# Nanobody changes against a PaaI family thioesterase

The target is a PaaI family thioesterase from Syntrophomonadaceae.

Target sequence: MNSGVNEKLFVLIRDSISKTPFYNLLGLTLNELGPGFAEIGIVTRPEHTNPLGLIHGGVYMAMADAAMGNAVRSLGVKAVTVECSTSLIAASGLNEKMVAQGKVLKAGKSLFFVEASLFCGDKLIAHSKGTFYKAGDIDI

Starting nanobody, numbered sequentially along the chain: QLQLVESGGGLVQAGGSLRLSCTASGSTYSMGWFRQGPGKEREFVAVISRNGFFIYYVDSVKGRFTISRDNAKNTLYLQMNSLKSEDTAVYYCAARSLSQAPDVYWGKGTRVTVSS

Modelled complex:
């Protein structure tokens, strides 16, 4: 869903996400993009589990980073992660729909301050904060 | 399938107000309004996230339109004030289902006509 991003930029980001090998490895999808906002989705599967049979904490962290990074990209910015700090609040099960919602809090000249909230349904399962560095402008 | 039903469209004079409603048949993530004017492509108007922490408006409606939602009623609202002839369009409700596939679902639209 394009929620107010320039259409050429939206198509570029959507297609970029769909072709990213790491996102394909995990099964991450772009659900929505708005100016300074992105939602990343996953359907959990056995490959996402840790040795205890729970969803691996790394999946939560990857979803948070993807949501925050693409929220920055929605502003026309090439961005690299400087810091991503994630609190794992609740466990999730298999065959569940999880979402990560990233929102830019502050867009500086070189630094972008971002947060993400992860949900299973209405249940908050993780929260993250991040700092991203501007590596350039996205050409459209 | 998630179903969306818009209401509240009509004829109004320039400078007037209308309130659009959209009722969803189930729980949703983000809900939004889009519009299609005569001879134009469908354009984004406004969006609100499920918890209301993300709200965004297209620049042409900022300060005039207010989006809100009532999750208990599965209902989206658009308060349209200071209407202009350029706001004449069919207004579409869009939503992503909380419990269904991640597709975007659309209403049939409600017509708004702003007379000069």
């Amino acid at each position: 869903m394009n929620s107010g991003v320039n259409e050429k930029l939206f198509v570029l980001i959507r297609d970029s996400i769909s072709k990213t090998p790491f996102y394909n490895l995990l099964g991450l999808t772009l659900n929505e993009l708005g100016p300074g906002f992105a939602e990343i989705g996953i359907v959990t599967r056995p490959e996402h589990t840790n040795p205890l049979g729970l969803i691996h904490g790394g999946v939560y962290m990857a979803m948070a980073d993807a949501a925050m990074g693409n929220a920055v990209r929605s502003l026309g910015v090439k961005a690299v992660t400087v810091e991503c700090s994630t609190s794992l609040i609740a466990a999730s099960g298999l065959n569940e729909k999880m979402v990560a919602q990233g929102k830019v809090l502050k867009a500086g000249k070189s630094l972008f301050f971002v947060e993400a909230s992860l949900f299973c349904g209405d249940k908050l399962i993780a929260h993250s904060k991040g700092t991203f560095y501007k590596a350039g402008d996205i050409d459209i | 399938q998630l179903q969306l039903v818009e209401s509240g469209g009509g004829l109004v004079q320039a400078g007037g107000s209308l309130r659009l409603s959209c009722t969803a048949s189930g729980s949703t993530y983000s809900m939004g309004w889009f519009r299609q004017g005569p001879g134009k492509e469908r354009e984004f108007v406004a969006v609100i996230s499920r918890n209301g922490f993300f709200i965004y408006y297209v620049d042409s409606v900022k300060g005039r339109f207010t989006i809100s939602r009532d999750n208990a009623k599965n209902t989206l609202y658009l308060q349209m004030n200071s209407l202009k002839s350029e706001d004449t369009a069919v207004y579409y409700c869009a939503a992503r289902s909380l419990s269904q596939a991640p597709d975007v679902y659309w209403g049939k639209g409600t017509r708004v006509t702003v007379s000069s």

Every structure here is predicted, and every binding outcome is inferred from those models rather than measured.

## 1. F54→Y

What does a hydroxyl on the binder's F54 ring do?

Prediction: F54→Y scores above the start and becomes the working design. The ring still lies against target G34 and F37, and now also meets P35 and hydrogen bonds to its backbone. Adding a polar bond while preserving the aromatic packing probably explains the gain.

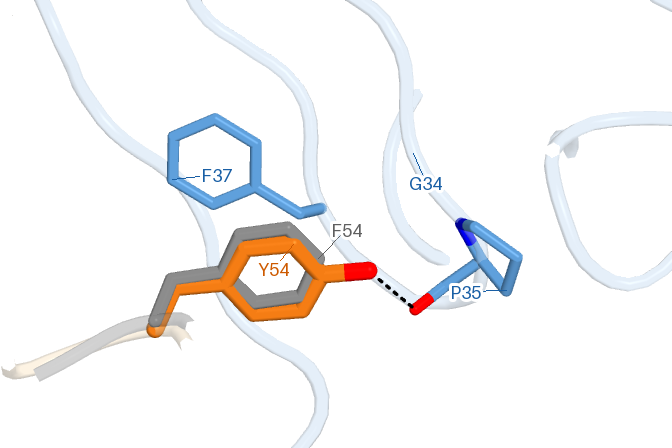
F54→Y, with the old side chain in gray, the new one in orange, and target G34, P35 and F37 in blue. In every panel, a dashed line is a polar contact in that particular model; the description keeps to bonds found in a majority of the models.

## 2. Y29→Q

How does glutamine fare in place of binder Y29?

Prediction: Y29→Q is computed to be favorable and is kept. Tyrosine rests on target V99, whereas glutamine only grazes E39, V99 and Q101. A slimmer, flexible side chain may suit this partly polar strand surface, though such light contacts leave the reason uncertain.

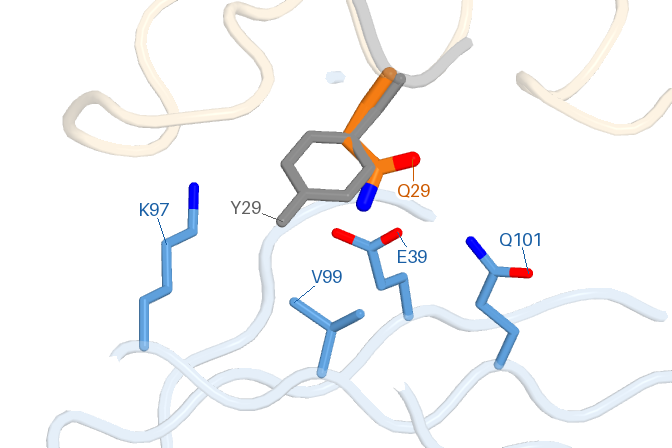
Y29→Q with target E39, K97, V99 and Q101.

## 3. S99→E

What follows from a negative charge at binder position 99?

Prediction: S99→E ranks about level with the working design, so serine stays. A glancing contact with target K97 becomes a backbone hydrogen bond, but no salt bridge forms with the lysine.

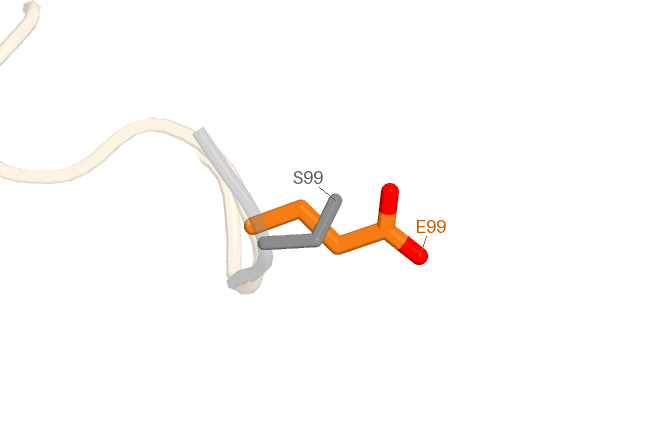
S99→E, with no target residue close enough to show.

## 4. P102→D

How does the design respond when binder P102 becomes aspartate?

Prediction: Computed binding holds steady with P102→D, which is set aside. Proline has no lasting target contact here, and aspartate only brushes target N31 and K97, apparently too lightly to matter.

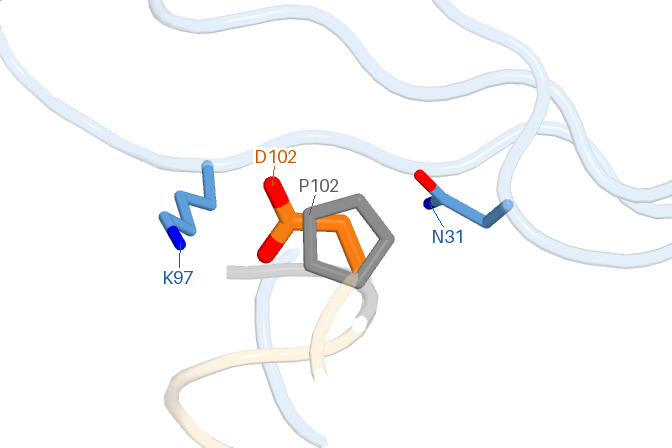
P102→D with target N31 and K97.

## 5. R50→G

What happens when glycine replaces binder R50?

Prediction: Computed binding goes down with R50→G, and arginine is retained. Arginine forms a salt bridge with D122 in a target loop, while glycine makes no stable contact. The lost charge pair is the likely cause, perhaps along with a more flexible backbone.

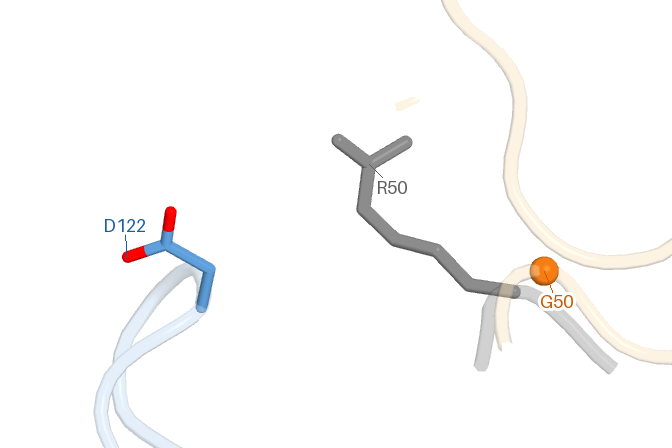
R50→G with target D122.

## 6. S97→D

Where does a mutant with aspartate at binder position 97 rank?

Prediction: S97→D scores about the same as the working design and is not kept. Serine's faint contact with target K97 disappears, and aspartate finds no partner. Binder Q100 gains packing against target V43, without a net benefit.

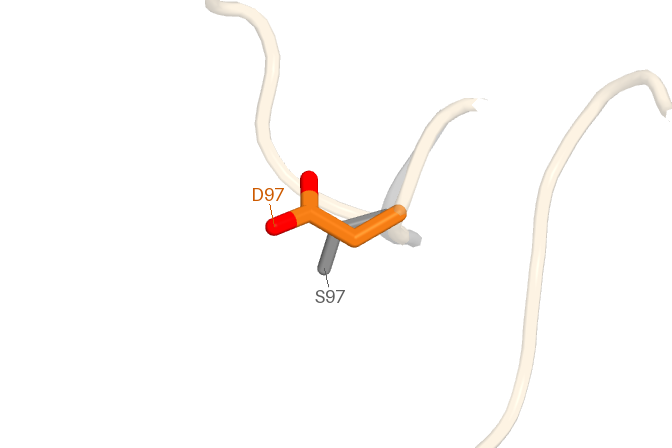
S97→D, with no target residue near enough to draw.

## 7. F53→T

What is the effect of exchanging binder F53 for threonine?

Prediction: F53→T is computed to be neutral, and phenylalanine stays. Packing against target K103 and E115 is lost, as is binder Y54's contact with target G34. The backbone hydrogen bond to target K103 survives, suggesting that the main chain matters more here than the ring.

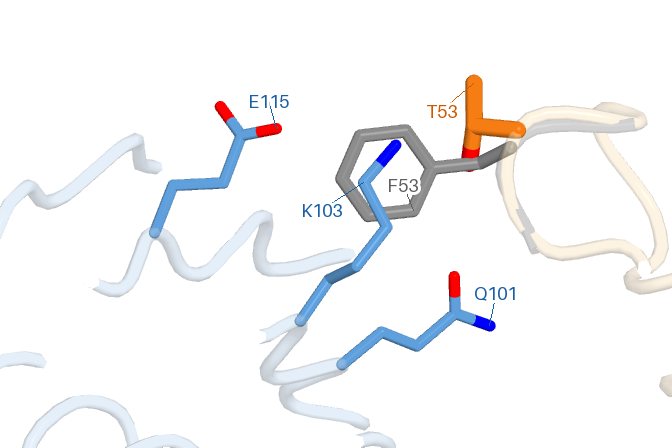
F53→T with target Q101, K103 and E115.

## 8. V47→M

How does a longer hydrophobic side chain do at binder position 47?

Prediction: V47→M ranks lower than the working design and is dropped. Methionine keeps valine's contact with target S3 and reaches F37, while binder Y54 loses target G34. That loss also occurs in the neutral F53→T mutant, so it is an incomplete explanation; crowding by the longer chain may contribute.

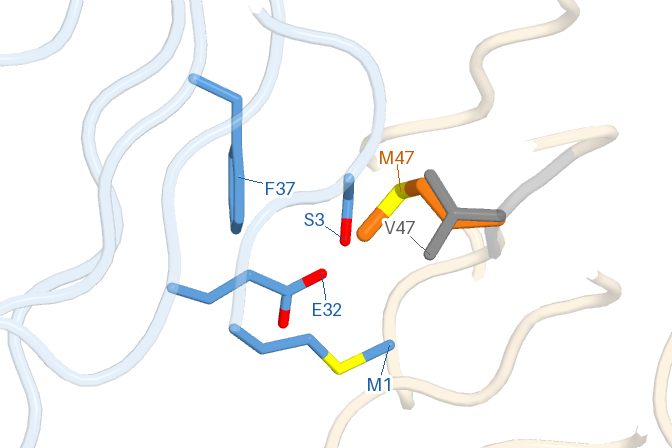
V47→M with target M1, S3, E32 and F37.

## 9. S97→E

What does glutamate do in place of binder S97?

Prediction: S97→E leaves the ranking essentially unchanged, so serine remains. Like aspartate, glutamate gives up the light touch on target K97 without replacing it. Binder F53 gains packing against target F37 and Q101, to no evident advantage.

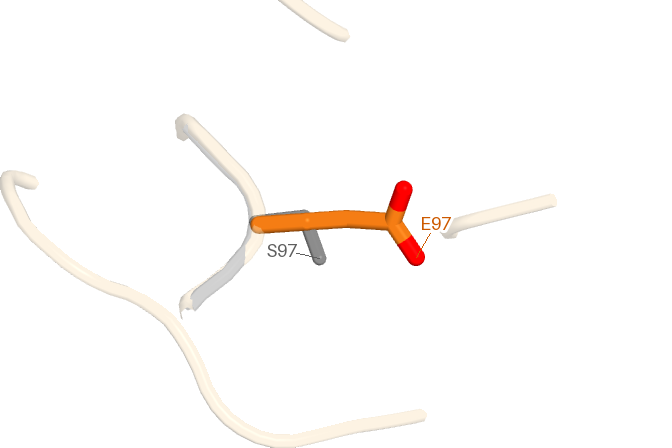
S97→E, with no target residue within drawing range.

## 10. F53→D

How does an acid compare with the ring at binder position 53?

Prediction: F53→D scores on a par with the working design and is not adopted. As with threonine, packing against target K103 and E115 goes, binder Y54 leaves target G34, and the backbone bond to target K103 persists. This side chain again appears dispensable.

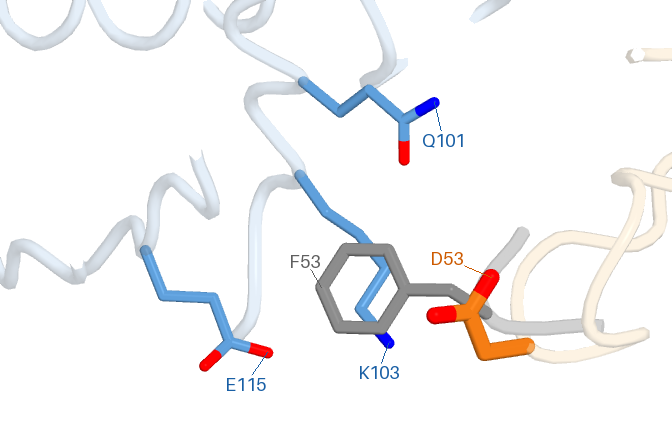
F53→D with target Q101, K103 and E115.

## 11. A101→P

What comes of placing proline at binder position 101?

Prediction: Computed binding goes up with A101→P, which joins the working design. Alanine has no regular target contact, while proline skims target T29 and N31. Binder Q100 gains a hydrogen bond to target T29, and binder F53 settles against target F37 and Q101. Proline restricts the backbone, so it may help by holding its loop in a useful shape.

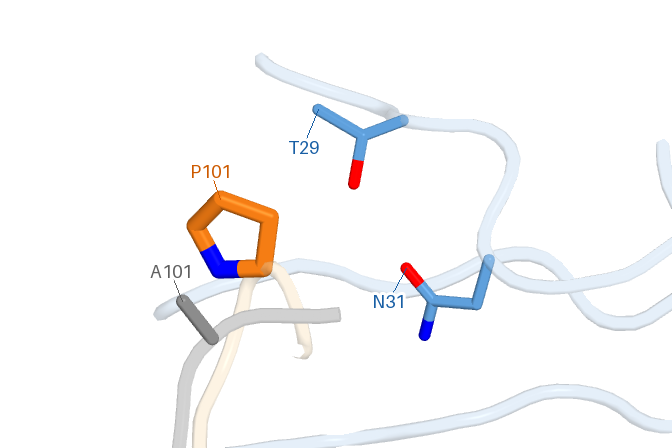
A101→P with target T29 and N31.

## 12. S49→T

What does an extra methyl group do at binder S49?

Prediction: S49→T ranks higher and is carried forward. Serine makes no consistent contact, but threonine sits against target F37. The methyl group plausibly fills a small space beside the same ring that binder Y54 touches.

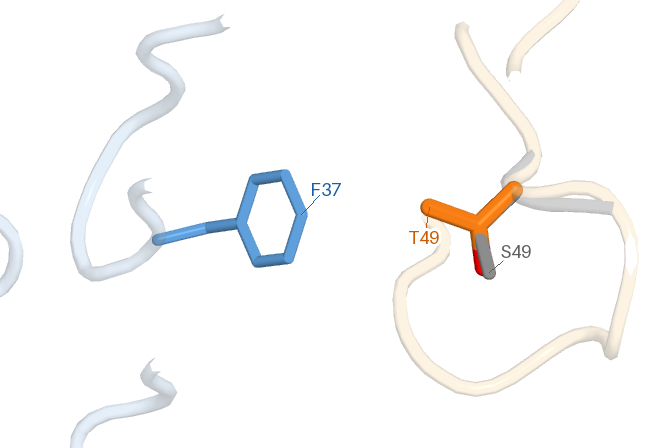
S49→T with target F37.

## 13. Q29→Y

How does tyrosine fare back at binder position 29 in this newer setting?

Prediction: Q29→Y is computed to be unfavorable, so glutamine stays. Light contacts with target E39 and Q101 vanish, and tyrosine finds no steady partner. A new backbone hydrogen bond between binder L98 and target K97 evidently does not compensate. Both comparisons at this position favor glutamine.

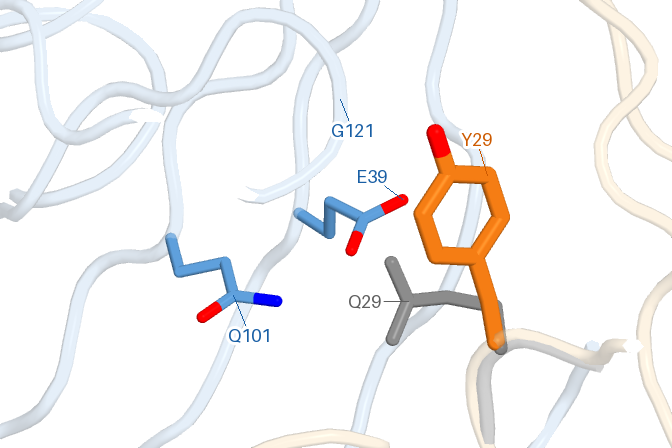
Q29→Y with target E39, Q101 and G121.

## 14. Q100→H

What happens when histidine replaces binder Q100?

Prediction: Q100→H roughly ties with the working design, which keeps glutamine. Both residues nestle against target G41, I42, V43 and K97. Histidine loses the hydrogen bonds to target T29 and N31 but packs against T29, so filling this site may count for more than those bonds.

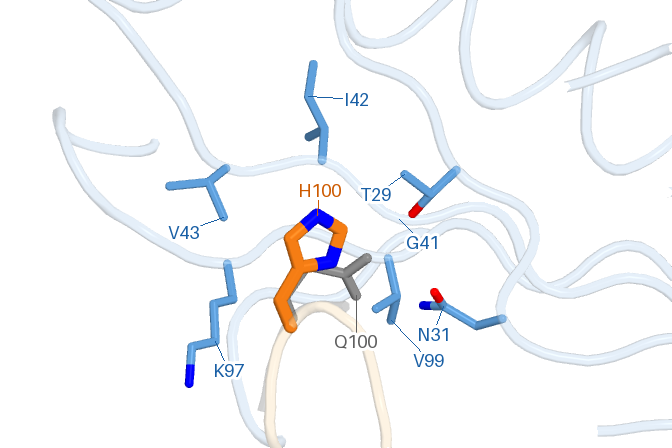
Q100→H with target T29, N31, G41, I42, V43, K97 and V99.

## 15. Y56→F

What is the result of removing the hydroxyl from binder Y56?

Prediction: Y56→F makes little difference to computed binding and is not kept. Either ring leans on target P35, so the hydroxyl seems to add little.

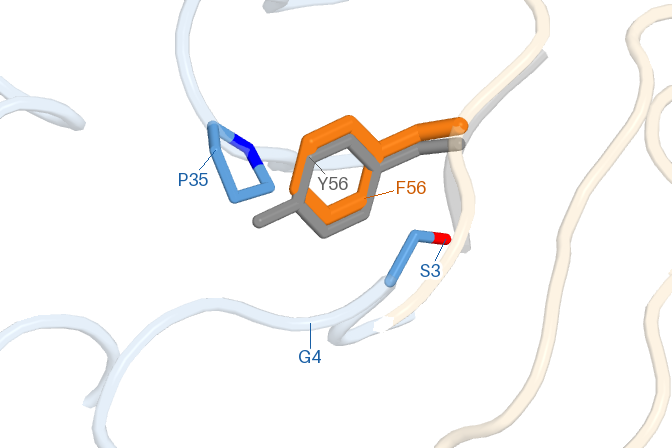
Y56→F with target S3, G4 and P35.

## 16. Y56→S

How does the much smaller serine do at binder position 56?

Prediction: Y56→S ranks alongside the working design, and tyrosine stays. Contact with target P35 dwindles, while binder N51 gains a hydrogen bond to target Q101. The two effects may offset each other, or both may be minor.

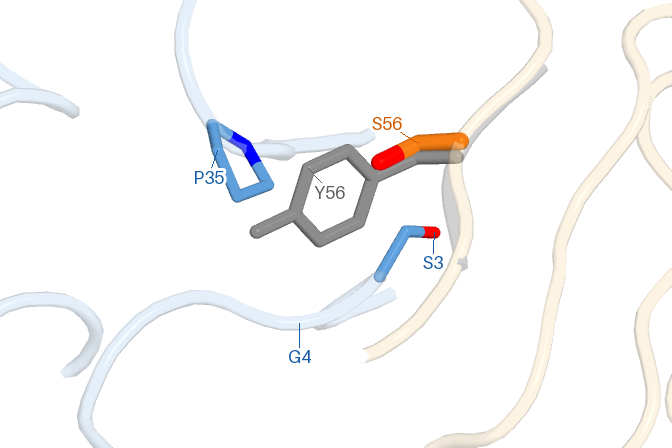
Y56→S with target S3, G4 and P35.

## What this target wants from a binder

The best design carries Y29→Q + S49→T + F54→Y + A101→P. It scores far above the start, and its interface is predicted with confidence.

Final sequence: QLQLVESGGGLVQAGGSLRLSCTASGSTQSMGWFRQGPGKEREFVAVITRNGFYIYYVDSVKGRFTISRDNAKNTLYLQMNSLKSEDTAVYYCAARSLSQPPDVYWGKGTRVTVSS

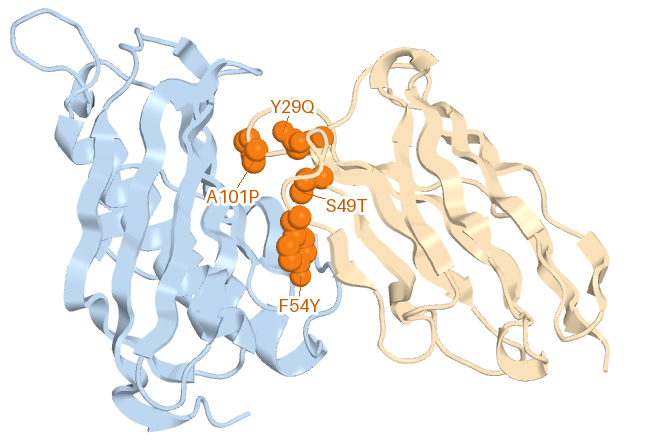
The final complex, with the target in pale blue, the binder in pale orange and the side chains that differ from the start as orange spheres.

The predictions favor a close fit around target G34, P35 and F37. Binder Y54 supplies a ring for packing and a hydroxyl for hydrogen bonding, and T49 adds a small branched side chain. They also favor binder R50 opposite target D122, glutamine over tyrosine at binder position 29, and proline at 101. At binder position 100, glutamine or histidine can fill the site along target G41 to V43.

In the model, binder R96 forms salt bridges with target E32 and E39, and binder S30 hydrogen bonds to target E32. Binder F34, F44 and V104 pack against the target's N-terminal loop. These binder positions are never varied, so their importance is inferred from contacts alone.

Binder positions 53 and 56 tolerate smaller side chains, and the acids tried at 97, 99 and 102 bring no computed gain. The predictions argue against removing the arginine at binder position 50, lengthening V47 to methionine, or placing tyrosine at 29.